# Designing a minibinder against an IPExxxVDY family protein

The target is an IPExxxVDY family protein from Bacteroidota.

Target sequence: MAAKKNVIKVDPFDDLIVICISSTGKDYALAWHINDKLGLELSRRDDLLKADTFGDLSFSFYYFDEGENQNIFNLIANNSEGNLLLSLPLRTDYFLIIRNRINEARLTQILNTLRSIPQVQLAYQLDLSKHKQVDVMLEEVEFHELSTLKKQQKRQHKN

Starting binder sequence: QSLLDERFDPGFADTPEDEVDLLEEAEDAIEDHLASIPPGSPKAQFLRADLEAVRGYREAVQSALEKYGPDSPEYEEALRLRDQFA

Backbone model:
Amino acid sequence: MAAKKNVIKVDPFDDLIVICISSTGKDYALAWHINDKLGLELSRRDDLLKADTFGDLSFSFYYFDEGENQNIFNLIANNSEGNLLLSLPLRTDYFLIIRNRINEARLTQILNTLRSIPQVQLAYQLDLSKHKQVDVMLEEVEFHELSTLKKQQKRQHKN
Amino acid sequence: QSLLDERFDPGFADTPEDEVDLLEEAEDAIEDHLASIPPGSPKAQFLRADLEAVRGYREAVQSALEKYGPDSPEYEEALRLRDQFA
């Protein structure tokens, strides 16, 4: 009898965290404050698209890669004209996603800094184990990143 | 503006215990934020009001679950009380 392939179920998102942000104001204003206070360079990319019965929903999407195997940051709006990317008990206006295994001290510092931004009413780390629908959103983000890379490579080849 | 999101569907979780668990996470999130800011600040005052609202709703839902059970119309009615706490 061939041994069953012992695939340990690996959480494909065990190296990232999701911060939920309740905030007033515009996406570009929040991105500016985050860049200023955290020293990041979040920049607007193509909107994240989500299929819906009446056409695609479009969510503001920001990106910054620190490089050198450090962290990758996404800021994503949760609201598109009243439609939510992810429905949560607490009003959530944005997600800040941090990838490539952030150390706990830095995460605490990021949370405290976000909480110092006047237009931020609430910032907290989402418990991913309690929110199965988050995996769908994270897969959509990953696909969006890959599609963005393809567009950048295609534009470079047309030079 | 209330942090309880009226657009969150009651009964979204797989089980009634998961519903209570989600609301407890929401309370913990507000408490963690409160612990990190000056207690006398205007933001802390607003967060304490929001915490009372979320806690009140969770307590109502949890009480209905414990008293009437998960398949009861009373539990389903408790889930709909969210607007009274928002």
């Amino acid at each position: 009898m061939a041994a069953k392939k012992n695939v340990i179920k690996v959480d494909p998102f065990d190296d990232l965290i999701v911060i939920c942000i309740s905030s007033t104001g515009k996406d570009y204003a929040l991105a500016w404050h985050i860049n200023d206070k955290l020293g990041l360079e979040l920049s607007r990319r193509d909107d994240l698209l989500k299929a819906d019965t009446f056409g695609d929903l479009s969510f503001s999407f920001y990106y910054f890669d620190e490089g050198e195997n450090q962290n990758i940051f996404n800021l994503i709006a949760n609201n598109s004209e009243g439609n939510l990317l992810l429905s949560l008990p607490l009003r959530t206006d944005y997600f800040l996603i941090i990838r490539n295994r952030i150390n706990e001290a830095r995460l605490t510092q990021i949370l405290n800094t976000l909480r110092s931004i006047p237009q931020v009413q609430l910032a907290y780390q989402l418990d991913l184990s309690k929110h199965k629908q988050v995996d769908v959103m994270l897969e959509e983000v990953e696909f969006h990143e890959l599609s963005t890379l393809k567009k950048q490579q295609k534009r470079q080849h047309k030079n | 503006q209330s942090l309880l999101d009226e657009r969150f569907d009651p009964g979204f979780a797989d089980t009634p215990e998961d519903e209570v668990d989600l609301l407890e996470e929401a309370e913990d999130a507000i408490e963690d934020h409160l612990a990190s800011i000056p207690p006398g600040s205007p933001k802390a005052q607003f967060l304490r009001a929001d915490l009372e609202a979320v806690r009140g709703y969770r307590e109502a839902v949890q009480s209905a679950l414990e008293k009437y059970g998960p398949d009861s119309p009373e539990y389903e009615e408790a889930l709909r009380l969210r607007d009274q706490f928002a």

Every structure and binding outcome here is a computed prediction, not a measurement.

## The binder's helices and leading loop

Problem: Do glutamate 25 to isoleucine and leucine 47 to phenylalanine compromise recognition of the target?

Solution: Yes, predicted recognition is compromised. In helix 1, the binder's Glu25 hydrogen-bonds to the target's His131 and Asp127 backbone. Isoleucine still rests against Asp127 and Lys130 but makes neither bond. In helix 2, Phe47 settles against the target's Leu122. The lost bonds are a plausible cause, though the mutations are not tested apart.

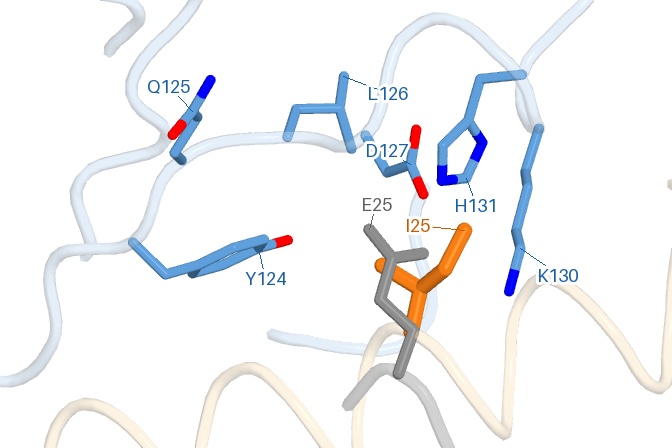
Glutamate 25 to isoleucine near the target's Asp127, Lys130 and His131, with the old side chain gray, the new one orange and target residues blue. Each close-up shows one of several predicted models, with close polar atoms joined by dashes; the text follows the consensus of the predictions, so the two can differ.

Problem: Up, down or flat: binding after phenylalanine 12 to glutamate?

Solution: Flat, by prediction. The binder's Phe12, in the leading loop, lies against the target's Gln133, while glutamate only grazes Ser87. The ring seems dispensable, and the starting design remains the running best.

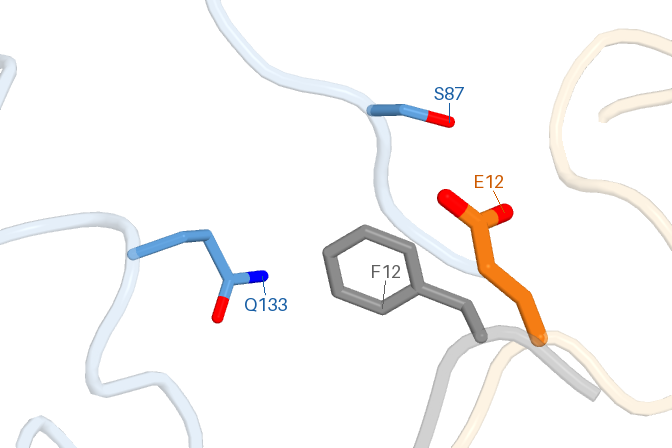
Phenylalanine 12 to glutamate, with the target's Ser87 and Gln133.

Problem: Do leucine 22 to glutamine and phenylalanine 46 to methionine improve complementarity with the target?

Solution: Yes, predicted binding improves, and this becomes the running best. The binder's Leu22, in helix 1, only leans on the target's Lys130 and His131. Glutamine's amide hydrogen-bonds to His131 and the Lys130 backbone, and the residue also reaches Pro89. Position 46, in helix 2, has no lasting target contact before or after. Satisfying those polar groups may explain the gain, but the credit belongs to the pair.

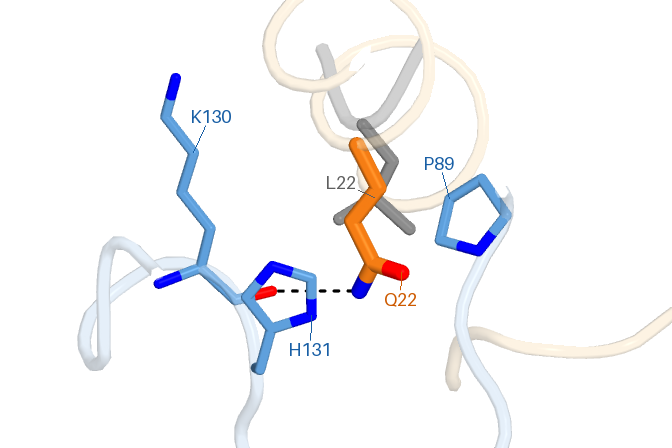
Leucine 22 to glutamine, with the target's Pro89, Lys130 and His131.

Problem: Which direction does binding move with phenylalanine 12 to valine?

Solution: Nowhere; the prediction stays flat. In the running best, Phe12 covers the target's Ser87, Leu88 and Pro89, whereas the smaller valine just brushes Ser87 and Gln133. Again the ring appears to add little, and the mutation is not kept.

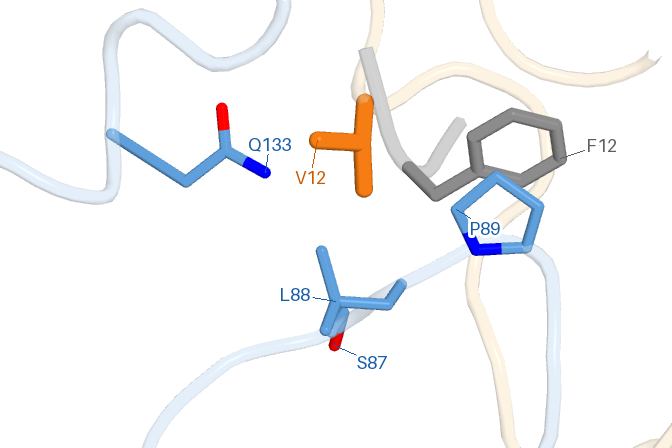
Phenylalanine 12 to valine, with the target's Ser87, Leu88, Pro89 and Gln133.

Problem: Should we worry that leucine 23 to glycine might wreck binding?

Solution: Yes, binding is predicted to worsen sharply. The binder's Leu23 sits against the target's Pro89, and glycine, with no side chain, loses that contact. Glycine also tends to destabilize helices, so the cost may come both from lost packing and from a looser helix 1.

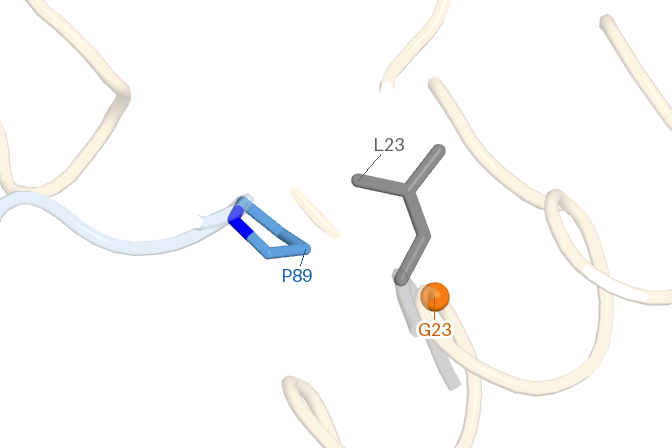
Leucine 23 to glycine, with the target's Pro89.

## The amino-terminal loop and its helical neighbours

Problem: With glutamine 1 to threonine and glutamate 6 to asparagine, is the binder expected to keep, gain or lose binding?

Solution: It is likely to keep it. Thr1 retains Gln1's backbone bond to the target's Gln121 and trades packing against Arg91 for hydrogen bonds. Asn6 bonds to the backbone of the target's Leu88 and Pro89, where Glu6 has no stable contact. The extra bonds bring no clear gain, perhaps because they only replace bonds to water. The running best stands.

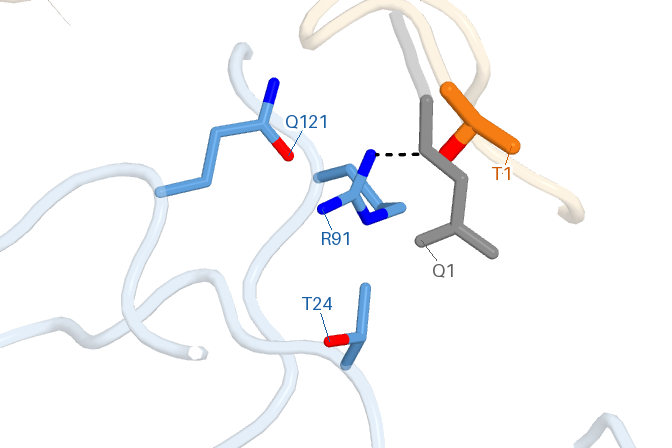
Glutamine 1 to threonine, with the target's Thr24, Arg91 and Gln121.

Problem: Does aspartate 18 to glutamate compromise recognition?

Solution: No, predicted recognition is unaffected. In helix 1, Asp18 hardly reaches the target's Lys132, and the longer glutamate forms a salt bridge with it. Such pairs often yield little when exposed to water, which may apply here. The mutation is not carried forward.

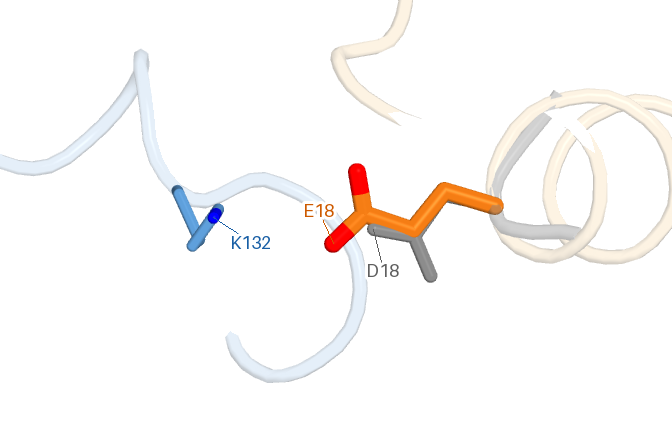
Aspartate 18 to glutamate, with the target's Lys132.

Problem: Up, down or flat: binding after serine 2 to aspartate and leucine 47 to valine?

Solution: Far down, by prediction. Ser2 makes a backbone hydrogen bond to the target's Arg91, which aspartate only skims despite its opposite charge. Leu47 lightly touches the target's Gln121 and Leu122, and valine only Gln121. The binder's Gln1 also lets go of Arg91 and Gln121. Valine suits helices less well than leucine and might unsettle helix 2, but neither mutation can be blamed alone.

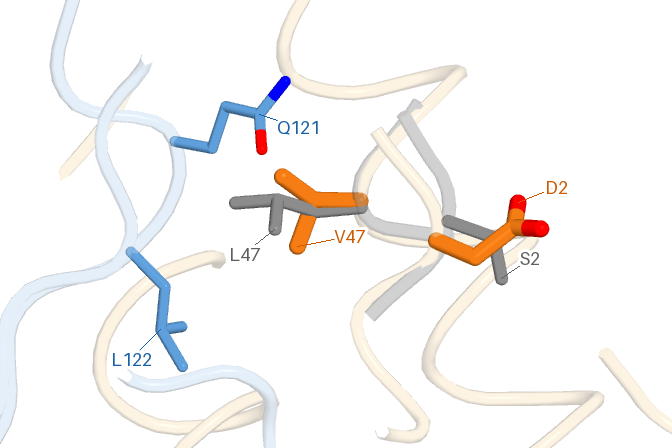
Serine 2 to aspartate and leucine 47 to valine, with the target's Gln121 and Leu122.

Problem: Do leucine 3 to tryptophan and phenylalanine 12 to tyrosine improve complementarity?

Solution: No, predicted binding worsens. Leu3 nestles against the target's Gln121 and Leu122. Tryptophan keeps the backbone bond to the target's Arg91 but lies on Pro89 and Leu90 instead. Tyr12 preserves phenylalanine's contacts. Since position 12 tolerates other changes, the bulky tryptophan is the likelier cause, though it is not isolated.

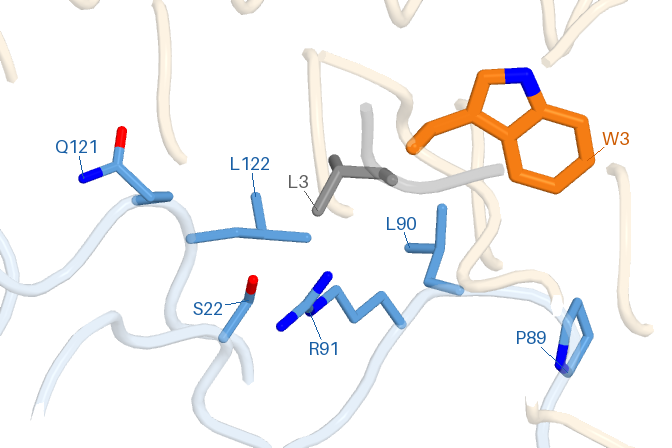
Leucine 3 to tryptophan, with the target's Pro89, Leu90, Arg91, Gln121 and Leu122.

Problem: Which direction does binding move with glutamate 6 to lysine?

Solution: The prediction stays level. Neither side chain holds on to the target, so reversing the charge plausibly matters little. Nearby loop contacts shuffle, and the running best is unchanged.

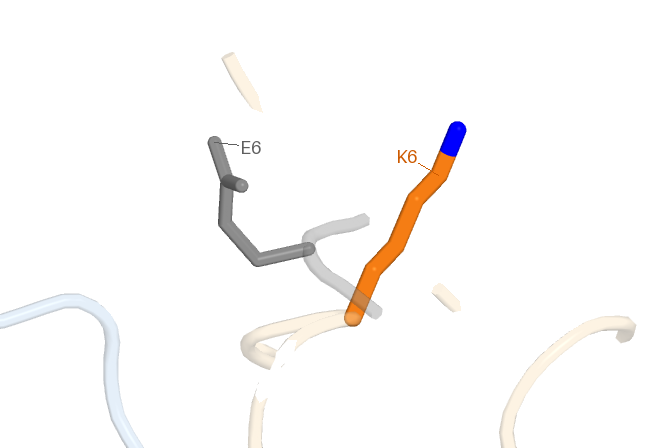
Glutamate 6 to lysine, with the old binder laid onto the new pose and no target residue close enough to draw.

Problem: Should we worry that glutamate 19 to tyrosine might wreck binding?

Solution: No, it is predicted to enhance it, and Tyr19 joins Gln22 and Met46 in the running best. This helix 1 position has no lasting target contact with either residue, so direct contacts do not explain the gain.

The leading loop does shift. The binder's Asp5 regains a backbone bond to the target's Pro89, Arg7 meets the target's Leu84, and Phe8 meets its Ser87. Meanwhile the binder's Gln1 and Ser2 lose their hydrogen bonds, which suggests that losing them does not by itself explain earlier setbacks.

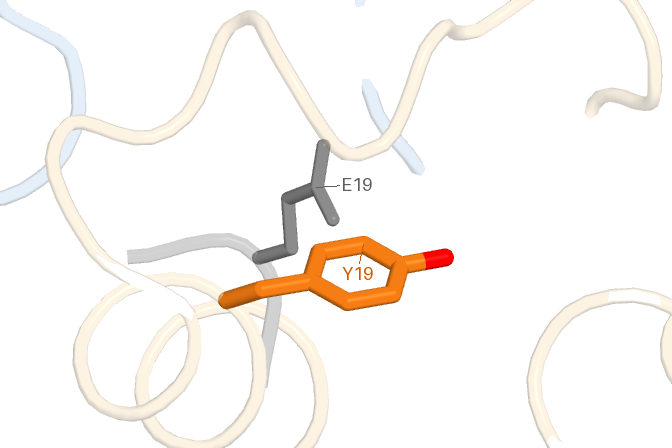
Glutamate 19 to tyrosine, with no target residue close enough to draw.

## Around the target's Pro89, Arg91 and Leu122

Problem: With aspartate 5 to asparagine and alanine 29 to glutamate, is the binder expected to keep, gain or lose binding?

Solution: It is likely to lose some. Asn5 keeps Asp5's backbone bond to the target's Pro89 and adds bonds to Ser87 and Leu88, but leaves Arg91 for Leu90. Glu29, like alanine, rests on the target's Tyr124. The binder's Glu25 loses its bond to the target's Asp127 backbone and sits near that residue's like charge. Crowded negative charge may contribute, as may removing the acid beside Arg91.

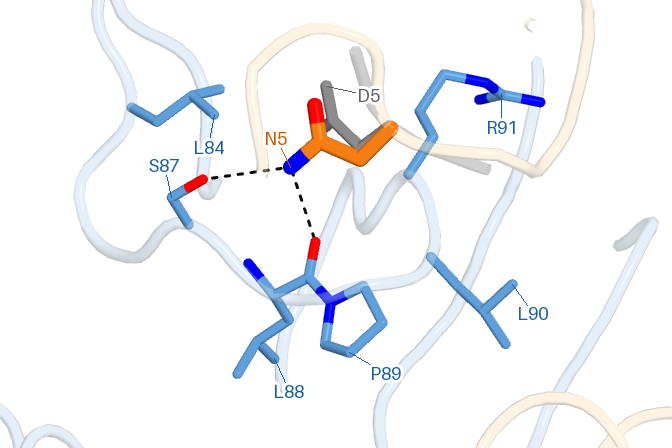
Aspartate 5 to asparagine, with the target's Ser87, Leu88, Pro89, Leu90 and Arg91.

Problem: Does leucine 4 to isoleucine compromise recognition?

Solution: No, predicted recognition holds. Both isomers only skirt the target's Pro89 and Leu90, so their branching probably matters little. The binder's Gln22 loses its bond to the target's His131 without evident cost. Leu4 stays in the running best.

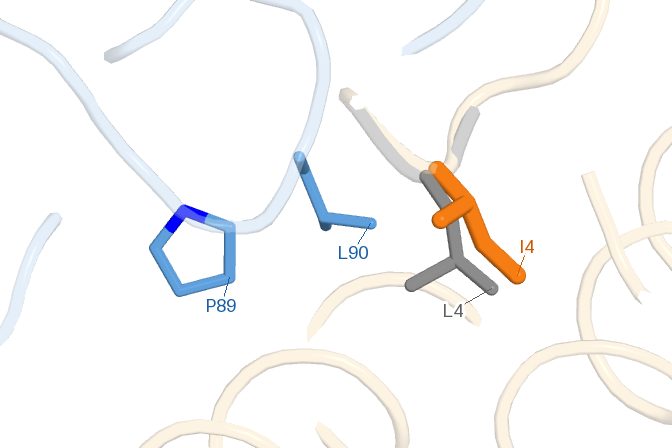
Leucine 4 to isoleucine, with the target's Pro89 and Leu90.

Problem: Up, down or flat: binding after aspartate 5 to leucine and serine 36 to threonine?

Solution: Down, by prediction. Leu5 loses Asp5's backbone bond to the target's Pro89 and its contact with Arg91. The loop slips by one residue, with the binder's Leu4 and Glu6 taking over the backbone bonds of Leu3 and Asp5. In helix 1, Thr36 presses on the target's Arg115, which serine only grazes. The slip may be the cost, although this step cannot separate the mutations.

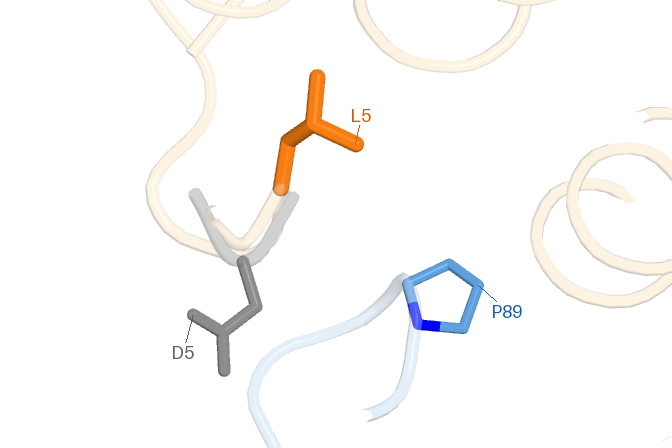
Aspartate 5 to leucine, with the target's Pro89 and the old binder laid onto the new pose.

Problem: Do leucine 3 to methionine and leucine 4 to methionine improve complementarity?

Solution: No, predicted binding declines. Met3 keeps leucine's contacts with the target's Arg91 and Leu122 and also reaches Ser22 and Leu90, while Met4 remains peripheral. Elsewhere, the binder's Ile30 moves from the target's Leu122 to Leu90, and Gln22 loses its Pro89 contact and His131 bond. Flexible methionines may seat the loop less precisely, but the contacts give no clear cause.

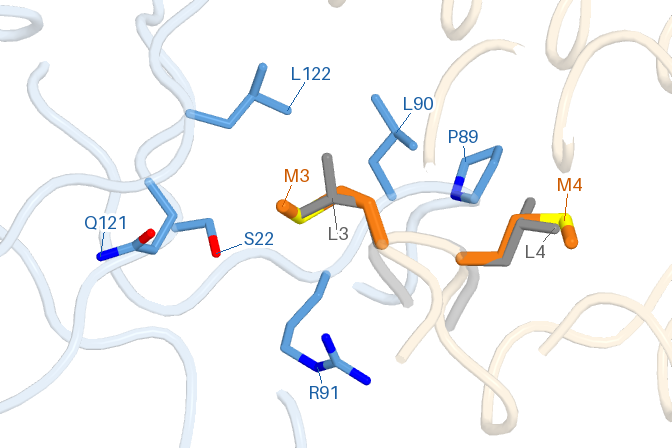
Leucines 3 and 4 to methionine, with the target's Ser22, Pro89, Leu90, Arg91, Gln121 and Leu122.

Problem: Which direction does binding move with leucine 23 to methionine and leucine 47 to phenylalanine?

Solution: Downward, in the prediction. Leu23 now only brushes the target's Pro89, as does methionine. Phe47 rests more fully than leucine on the target's Leu122, while the binder's Leu3 loses its hold there. The same exchange occurs in the first step, so the ring may displace Leu3, though Phe47 is never tested alone.

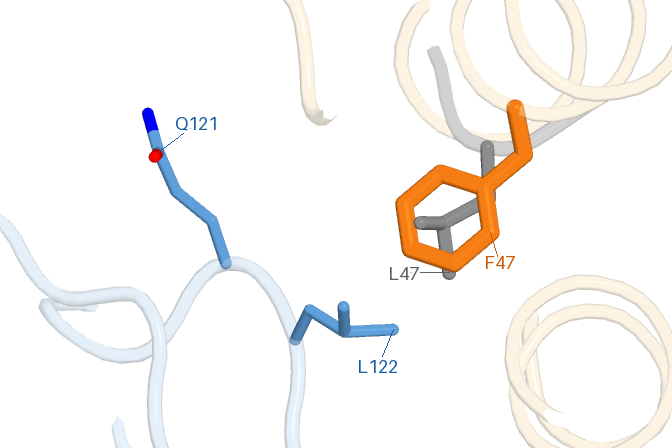
Leucine 47 to phenylalanine, with the target's Gln121 and Leu122.

## The whole interface

The overall best carries glutamate 19 to tyrosine, leucine 22 to glutamine and phenylalanine 46 to methionine. Its predicted binding is far better than the starting design's, and its interface is modelled with confidence.

Final sequence: QSLLDERFDPGFADTPEDYVDQLEEAEDAIEDHLASIPPGSPKAQMLRADLEAVRGYREAVQSALEKYGPDSPEYEEALRLRDQFA

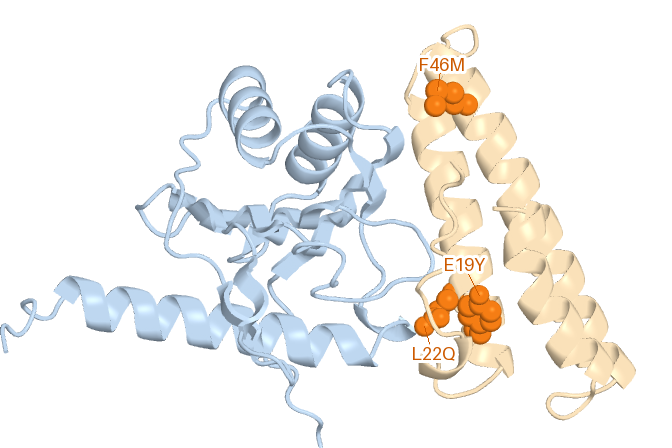
The final complex, with the target pale blue, the binder pale orange and the side chains that differ from the start as orange spheres.

The predictions favor a leading loop whose Leu3 and Asp5 pair, backbone to backbone, with the target's Arg91 and Pro89, while Phe8 covers the target's Ser87 to Pro89. They favor hydrogen-bonding side chains at binder positions 22 and 25, facing the target's Asp127, Lys130 and His131. Tyr19 and Met46 stay, without a direct contact to explain them.

The binder's Ala26, Ala29 and Ile30 give nonpolar cover to the target's Leu90, Tyr124 and Leu122. Its His33 and Lys43 bond to target backbone between Arg115 and Ala123, and Asp50 bonds to the target's Gln121. None of these is tested alone.

The predictions argue most directly against glycine at binder position 23. With less certainty, because the mutations come in pairs, they favor keeping Leu3, Asp5, Glu25 and Leu47, and avoiding an acid at 2 or 29. Positions 4, 6, 12 and 18 tolerate the single mutations tried, and an added hydrogen bond or salt bridge does not by itself promise better predicted binding.